# Reading a minibinder's interface with a molybdenum transporter protein

The starting design is a 72-residue minibinder modelled with two helices and nearby loops against its target, the molybdenum ABC transporter ATP-binding protein from Alcaligenaceae.

Target sequence: MDTNSPPLALAAIVHAGKGSADALLLEFVQELRAKNYRVCGLVQGPEIQKEGHSLRTVQDLDKGTLYPITQNLGSESTACCLDIGALLEASEVLRQALESPADLVIVNRFGIMEADGQGFNNEILALIDQGYAVLTVVAHTYLPAWREFTGGLAVELEPERQALWDWFENSRQAA

Starting design: MSKFKLEFSSFKDYIRVLVETDDGKKAYIELSKDPRVTMLDIKDELQKKLPGYKFPIAVLRPIAVFQRKHLN

Predicted starting complex, target first:
Amino acid sequence: MDTNSPPLALAAIVHAGKGSADALLLEFVQELRAKNYRVCGLVQGPEIQKEGHSLRTVQDLDKGTLYPITQNLGSESTACCLDIGALLEASEVLRQALESPADLVIVNRFGIMEADGQGFNNEILALIDQGYAVLTVVAHTYLPAWREFTGGLAVELEPERQALWDWFENSRQAA
Amino acid sequence: MSKFKLEFSSFKDYIRVLVETDDGKKAYIELSKDPRVTMLDIKDELQKKLPGYKFPIAVLRPIAVFQRKHLN
Repeated sequence: MDTNSPPLALAAIVHAGKGSADALLLEFVQELRAKNYRVCGLVQGPEIQKEGHSLRTVQDLDKGTLYPITQNLGSESTACCLDIGALLEASEVLRQALESPADLVIVNRFGIMEADGQGFNNEILALIDQGYAVLTVVAHTYLPAWREFTGGLAVELEPERQALWDWFENSRQAA
Repeated sequence: MSKFKLEFSSFKDYIRVLVETDDGKKAYIELSKDPRVTMLDIKDELQKKLPGYKFPIAVLRPIAVFQRKHLN
């Protein structure tokens, strides 16, 4: 079998705790944009409070639109907290990235939905199929599922500025 | 960690991929020699033949590469 394919331009920042990788990623996006790279996709948005509950959001990097992925279900409900409609709207941001050039596409996280084979996994697949560079964030807890999804073909990055830059520059030279 | 064995054949109008799972189940898919075939199409075809399996990028990408190299 001939498996001599070019490396994937797919990486995840691996982190042990809440929030630390999100700020690093946003700073990286700002640096890339200052150098006139086109960066689009989804980042973690702010938590918002509604009717006594915390809603987790993802944010469109271009438009700033917030998608409240966690539904406000109240204390009397046993229903799923996930807002499928918001998830579908957020996934469209990634699908629209396929319609225009981008030097990097951010997928906010590889988390519980992606570990179960859902979430944004199909959008990641479509992006790498078309040759886009994709960067996401994975908590240590979901690292085994990330490795199963990628089959060991993707890069796992320390949550450090230089690691992100080294990967980005290397991925462009390999193309 | 899921592992798959792949065997490729090229025919006049399609390619065939024999897929063997790490628990010994075998199936094959056939893909047209059409440049519009994507890794998502390949994933969908595999899911029809091997329901309940997850197909990592390490499986999907070699199939897509082979299909691209054997277009008419």

The binder's first helix lies against target N122, I128 and D129. Its second meets a largely nonpolar patch around target L8, L125, F149 and L153, and its N-terminus reaches target R147 and E148. All structures and outcomes here are model predictions, so experiments might show otherwise. Replacements are always in the binder, and each trial is compared with the running best.

## Trial 1

K12 has no lasting target contact, and K43 hydrogen-bonds to target N122. Is the K12E, K43Q variant worth pursuing for binding?

Yes, it is predicted to bind better and becomes the running best. Q43 keeps the hydrogen bond, which evidently needs no positive charge, and binder A58 gains a backbone hydrogen bond with target T150. E12 makes no contact, and neither replacement can be credited alone.

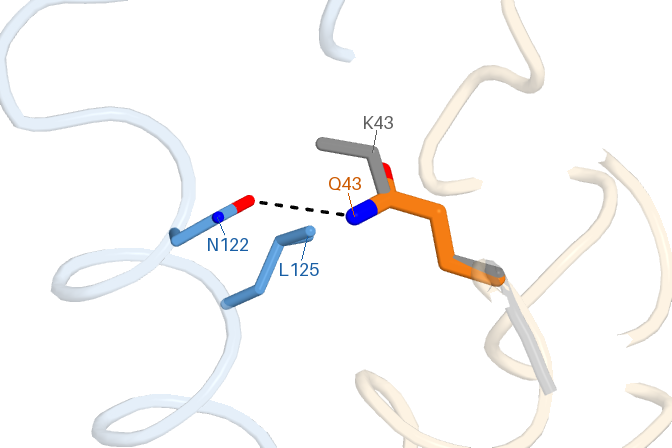
K43Q near target N122 and L125, with the old side chain gray, the new one orange and target residues blue. In every panel, a dashed line is a polar contact in that particular model; the text follows the consensus of the predictions, so the two can differ.

## Trial 2

Besides bonding to target T150, A58 rests against target G151 and L153, while K69 grazes target N4. What verdict would you give A58M with K69L?

Strongly unfavourable; predicted binding falls sharply. The binder cannot be placed reliably. Methionine may be too long for a spot where the two backbones meet.

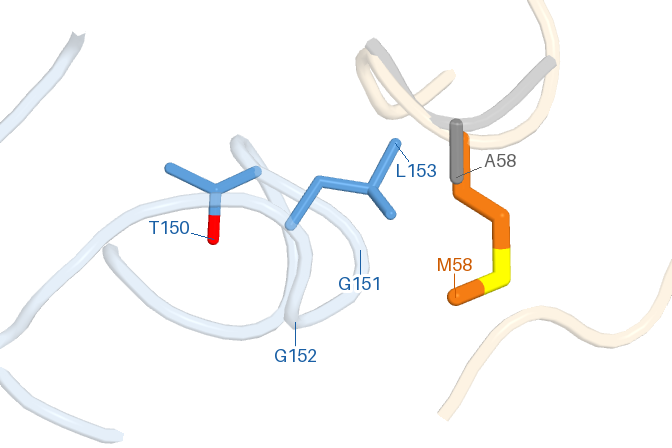
A58M near target T150, G151 and L153.

## Trial 3

I57 nestles among target L125, I128, F149 and T150 and shares a backbone hydrogen bond with F149. K69 skims target N4. True or false: I57T with K69R strengthens binding.

False; modelled binding gets much weaker, with no dependable pose. Smaller, more polar threonine probably suits this greasy patch poorly.

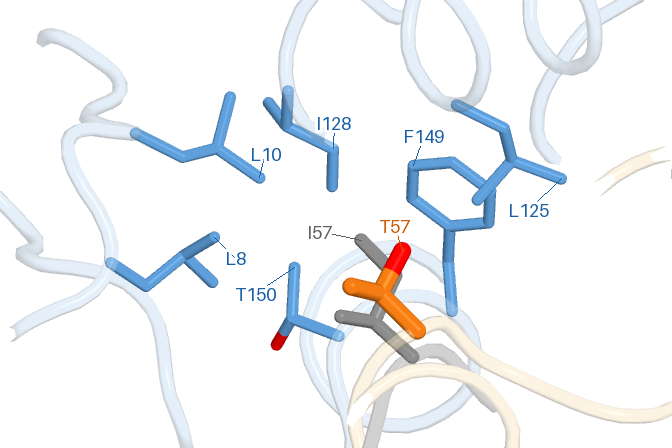
I57T overlaid on the earlier pose, near target L125, I128 and F149.

## Trial 4

Binder M1 lies against target R147 and G151, and Q43 hydrogen-bonds to target N122. Judge the M1T, Q43W variant: does binding drop?

Yes, it is predicted to drop steeply, and the placement becomes uncertain. Threonine offers less nonpolar surface, and tryptophan may be too bulky beside target N122. Either could be responsible.

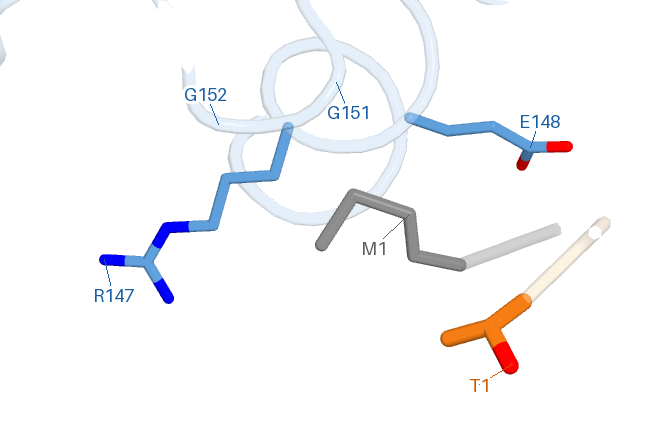
M1T near target R147, E148 and G151.

## Trial 5

K3 has no steady partner, whereas Q43 bonds to target N122. Is K3P with Q43N worth pursuing?

No, it is expected to bind far worse. Neither new residue holds a contact, and asparagine, one carbon shorter, may not reach target N122. Binder A58 loses its backbone bond and binder M1 leaves target G151, although binder P56 and V65 pick up target F149 and D2, respectively.

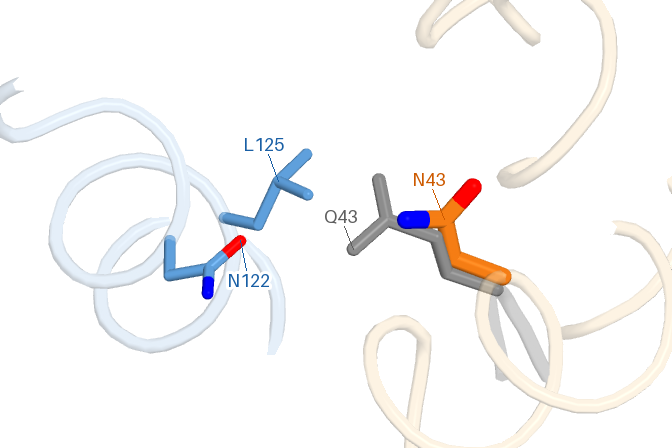
Q43N near target N122 and L125.

## Trial 6

A58 sits against target T150, G151 and L153, while F66 has no regular contact. What is your verdict on A58Y with F66W?

Very unfavourable; computed binding goes far down, and no convincing pose emerges. A second large residue at 58 suggests crowding, though F66W may contribute.

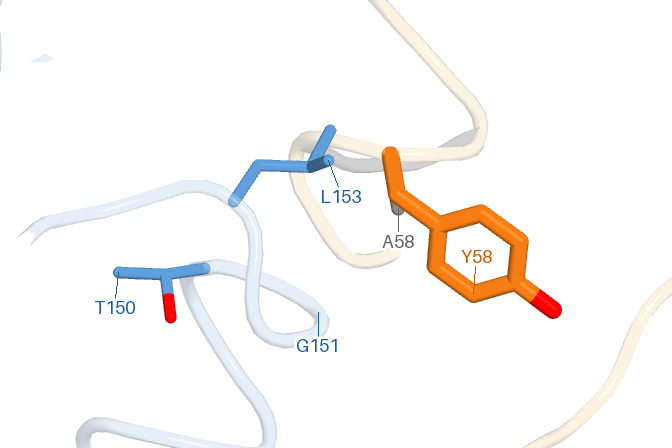
A58Y near target T150, G151 and L153.

## Trial 7

S2 hydrogen-bonds to target E148, and I57 fills the patch by target F149. R61 bonds to the backbone of target P6 and leans on target L8. True or false: S2H, I57W and R61F together strengthen binding.

False; predicted binding is much weaker, with no settled placement. Tryptophan may overfill the patch, and phenylalanine's side chain cannot donate arginine's hydrogen bond.

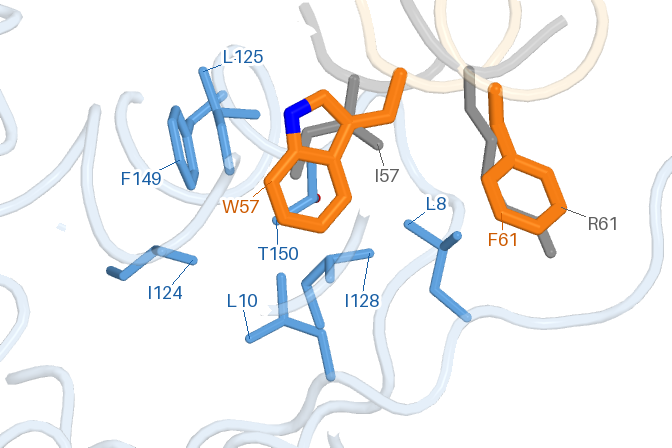
I57W and R61F near target L8, L125, I128 and F149.

## Trial 8

Q43 bonds to target N122, and R61 engages target P6 and L8. Judge Q43N with R61Y: does binding drop?

Yes, it drops in the prediction. Y61 keeps the hydrogen bond and touches target P6, L8 and L153, but binder A58 loses L153. N43 again makes no steady contact, so the cost may lie there.

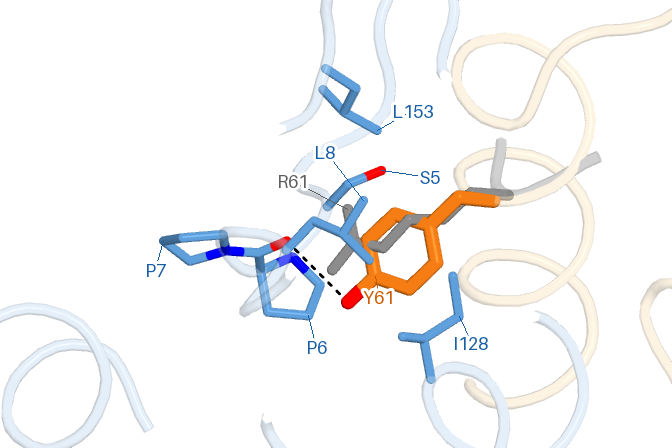
R61Y near target P6, L8 and L153.

## Trial 9

R61 holds target P6 and L8, and K69 brushes target N4. Is R61K with K69L worth pursuing?

No, it is modelled to bind worse. K61 keeps the hydrogen bond but loses target L8, and L69 makes no contact. Binder I57 gains L8, while binder A58 loses its backbone bond. Arginine's broad, flat tip may fit here better than lysine's amine.

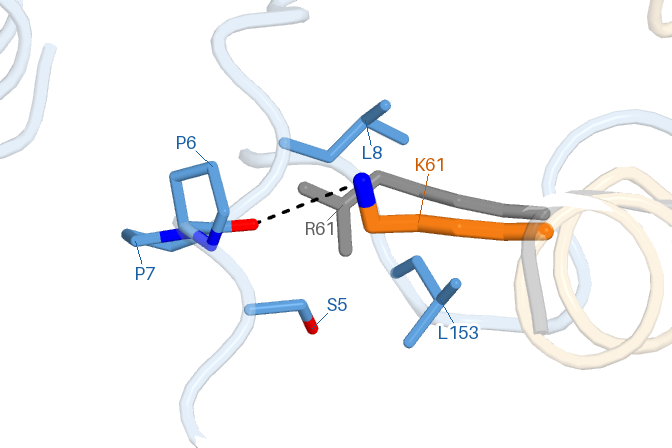
R61K near target P6, L8 and L153.

## Trial 10

K3, F11 and D34 are loop residues without steady target contacts. What verdict would you give K3N, F11E and D34S together?

Favourable; predicted binding goes up, and all three enter the running best. The new residues make no steady contacts either, so the interface does not explain the gain.

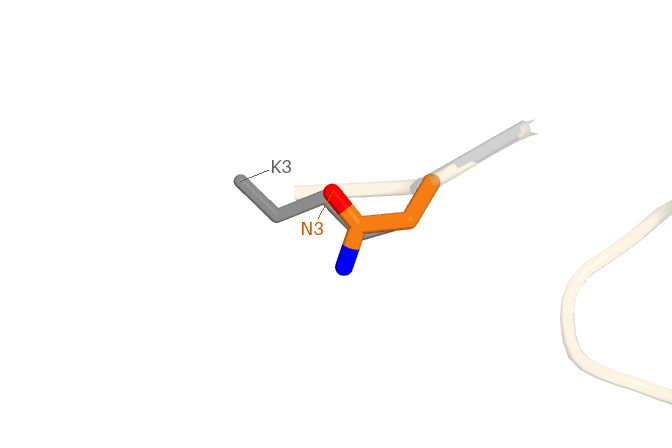
K3N, with no target residue close enough to draw.

## Trial 11

L60 rests on target L125, R61 engages target P6 and L8, and V65 just reaches target S5. True or false: L60N, R61F and V65M together strengthen binding.

False; expected binding is far weaker, and the pose is unreliable. Polar asparagine is probably a poor partner for target L125, and F61 again lacks a side-chain donor.

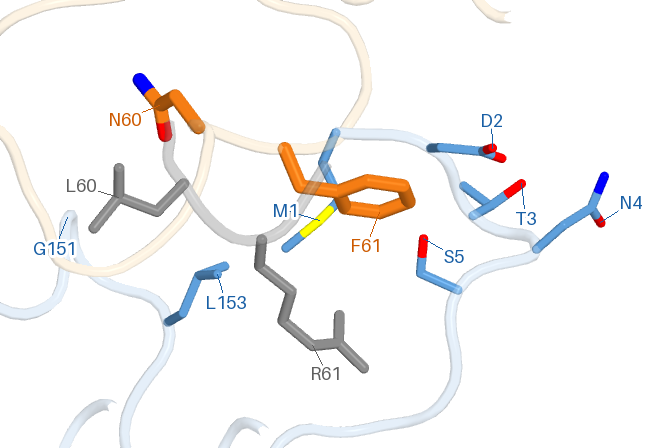
R61F and L60N overlaid on the earlier pose, near target S5, G151 and L153.

## Trial 12

S2 hydrogen-bonds to target E148, and A58 to the backbone of target T150. Judge S2F with A58P: does binding drop?

Yes, predicted binding falls a long way. The pose shifts, F2 has no steady partner, and binder P56 leaves target G151. P58 touches target T150 and G151 without the backbone bond, plausibly because proline has no amide hydrogen.

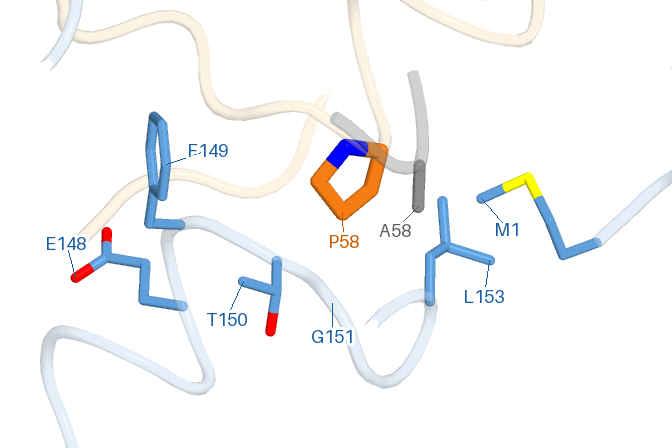
A58P near target T150, G151 and L153.

## Trial 13

Neither K48 nor K69 has a steady contact in the running best. Is K48R with K69Q worth pursuing?

Not for binding; the prediction is about the same, so neither is kept. R48 makes no contact, Q69 meets target D2, and binder M39 gains target I128. These additions apparently count for little.

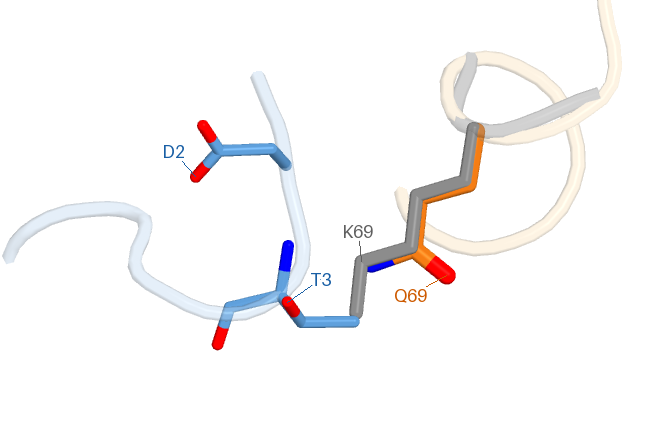
K69Q near target D2 and T3.

## Trial 14

L46 in the first helix and P62 in the second have no lasting target contacts. What is your verdict on L46A with P62A?

Favourable; modelled binding rises, and this becomes the running best. Neither alanine contacts the target steadily. However, binder M39 and Q43 gain target L125, and R61 lies closer against target P6, while I57 loses target I128. Alanine favors helices, especially compared with proline, so the pair may help the interface settle.

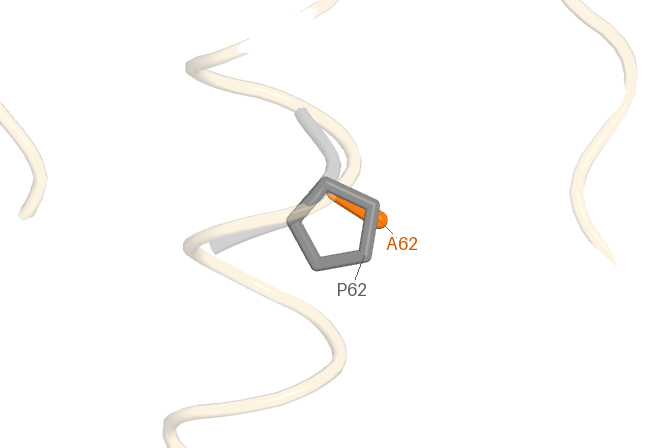
P62A, with no target residue near enough to show.

## Trial 15

Binder M1 touches target R147 and G151, and R68 now forms a salt bridge with target D129. True or false: M1F with R68Q strengthens binding.

False; computed binding gets weaker. F1 keeps both contacts, but neutral Q68 loses the salt bridge, a likely cost. Binder I57 also trades target L8 and L125 for I128, and binder R61 trades packing with target P6 for L153.

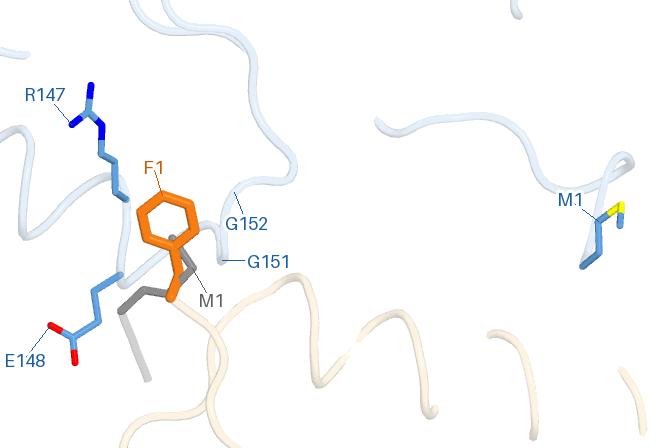
M1F near target R147, E148 and G151.

## Trial 16

Q43 engages target N122 and L125, and R61 engages target P6 and L8. Judge Q43D with R61V: does binding drop?

Yes, heavily, according to the prediction. The binder adopts a different pose, with D43 out of contact and V61 against target I128 and D129. Both side chains may be too short to maintain the original anchors.

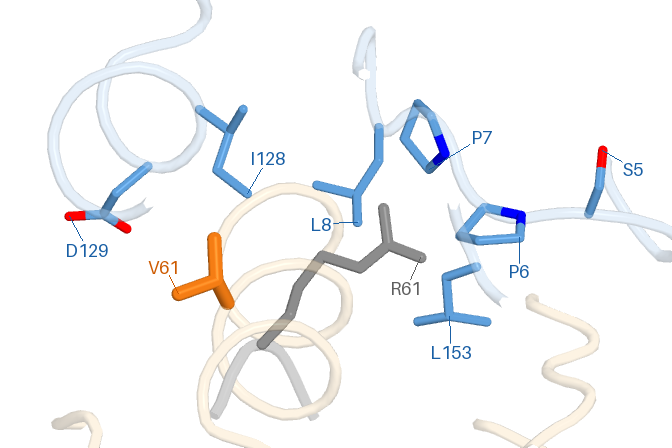
R61V near target P6, L8, I128 and D129.

## Trial 17

L40 lies against target N122 and L125, and R61 bonds to the backbone of target P6. Is L40Y with R61E worth pursuing?

No, it is predicted to bind far worse, with no trustworthy pose. Glutamate is a poor partner for a backbone carbonyl, and tyrosine may crowd position 40.

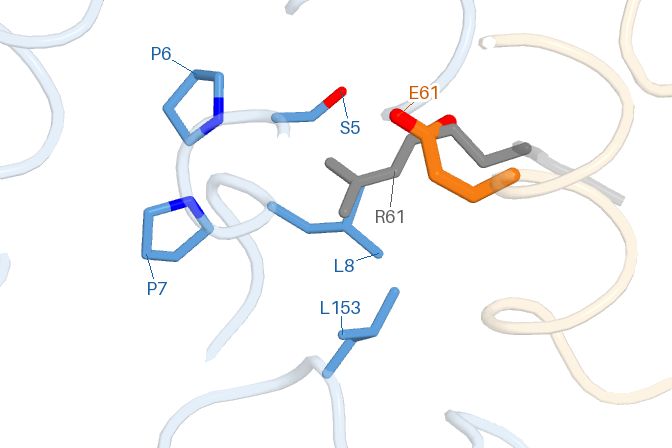
R61E near target P6, L8 and L153.

## Trial 18

L40 touches target N122 and L125, while I57 meets target L8, L125, F149 and T150. What verdict would you give L40F with I57L?

Strongly unfavourable; expected binding goes far down. L57 keeps the same contacts and F40 adds target A126. Yet binder Q43 loses both its partners, and binder K54 loses a hydrogen bond to the backbone of target D116. The larger ring may displace its neighbours, though leucine's different shape could also matter.

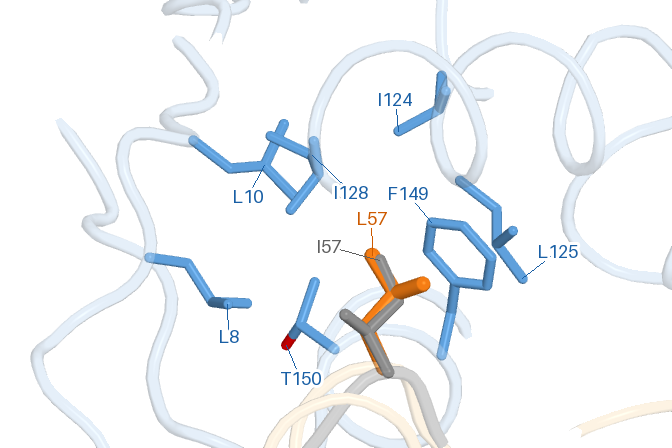
I57L near target L8, L125, F149 and T150.

## What the target wants

The overall best comes from trial 14 and carries K3N, F11E, K12E, D34S, K43Q, L46A and P62A. It has a confidently modelled interface and is predicted to bind far better than the start.

Final design: MSNFKLEFSSEEDYIRVLVETDDGKKAYIELSKSPRVTMLDIQDEAQKKLPGYKFPIAVLRAIAVFQRKHLN

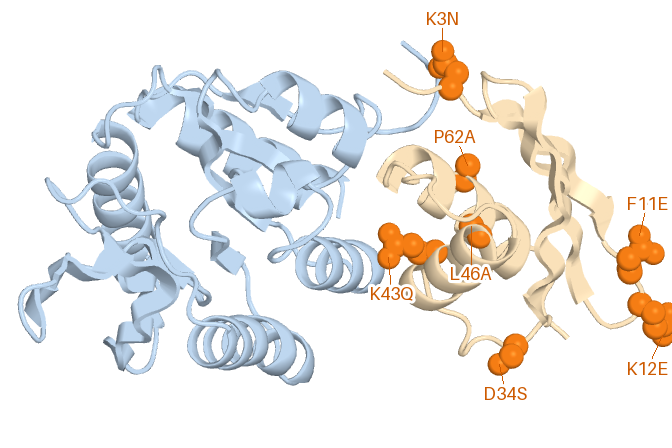
The final complex, with the target pale blue, the binder pale orange and side chains that differ from the start as orange spheres.

Replacements were always tested in groups, so individual preferences remain inferences. The predictions favor a nonpolar core of binder M39, L40, I57 and L60 around target L125, with binder M1 against target R147 and G151. Small A58 lets the backbone of positions 57 and 58 bond to target F149 and T150.

Around that core, they favor polar groups with suitable reach: binder S2 for target E148, Q43 for N122, K54 for the D116 backbone, R61 for the P6 backbone and R68 for D129. Apart from K43Q, every retained replacement lies outside direct contact.

The predictions argue against bulky rings at 40, 43, 57 and 58, methionine or proline at 58, polar residues at 57 and 60, shorter side chains at 43, and giving up arginine at 61 or 68.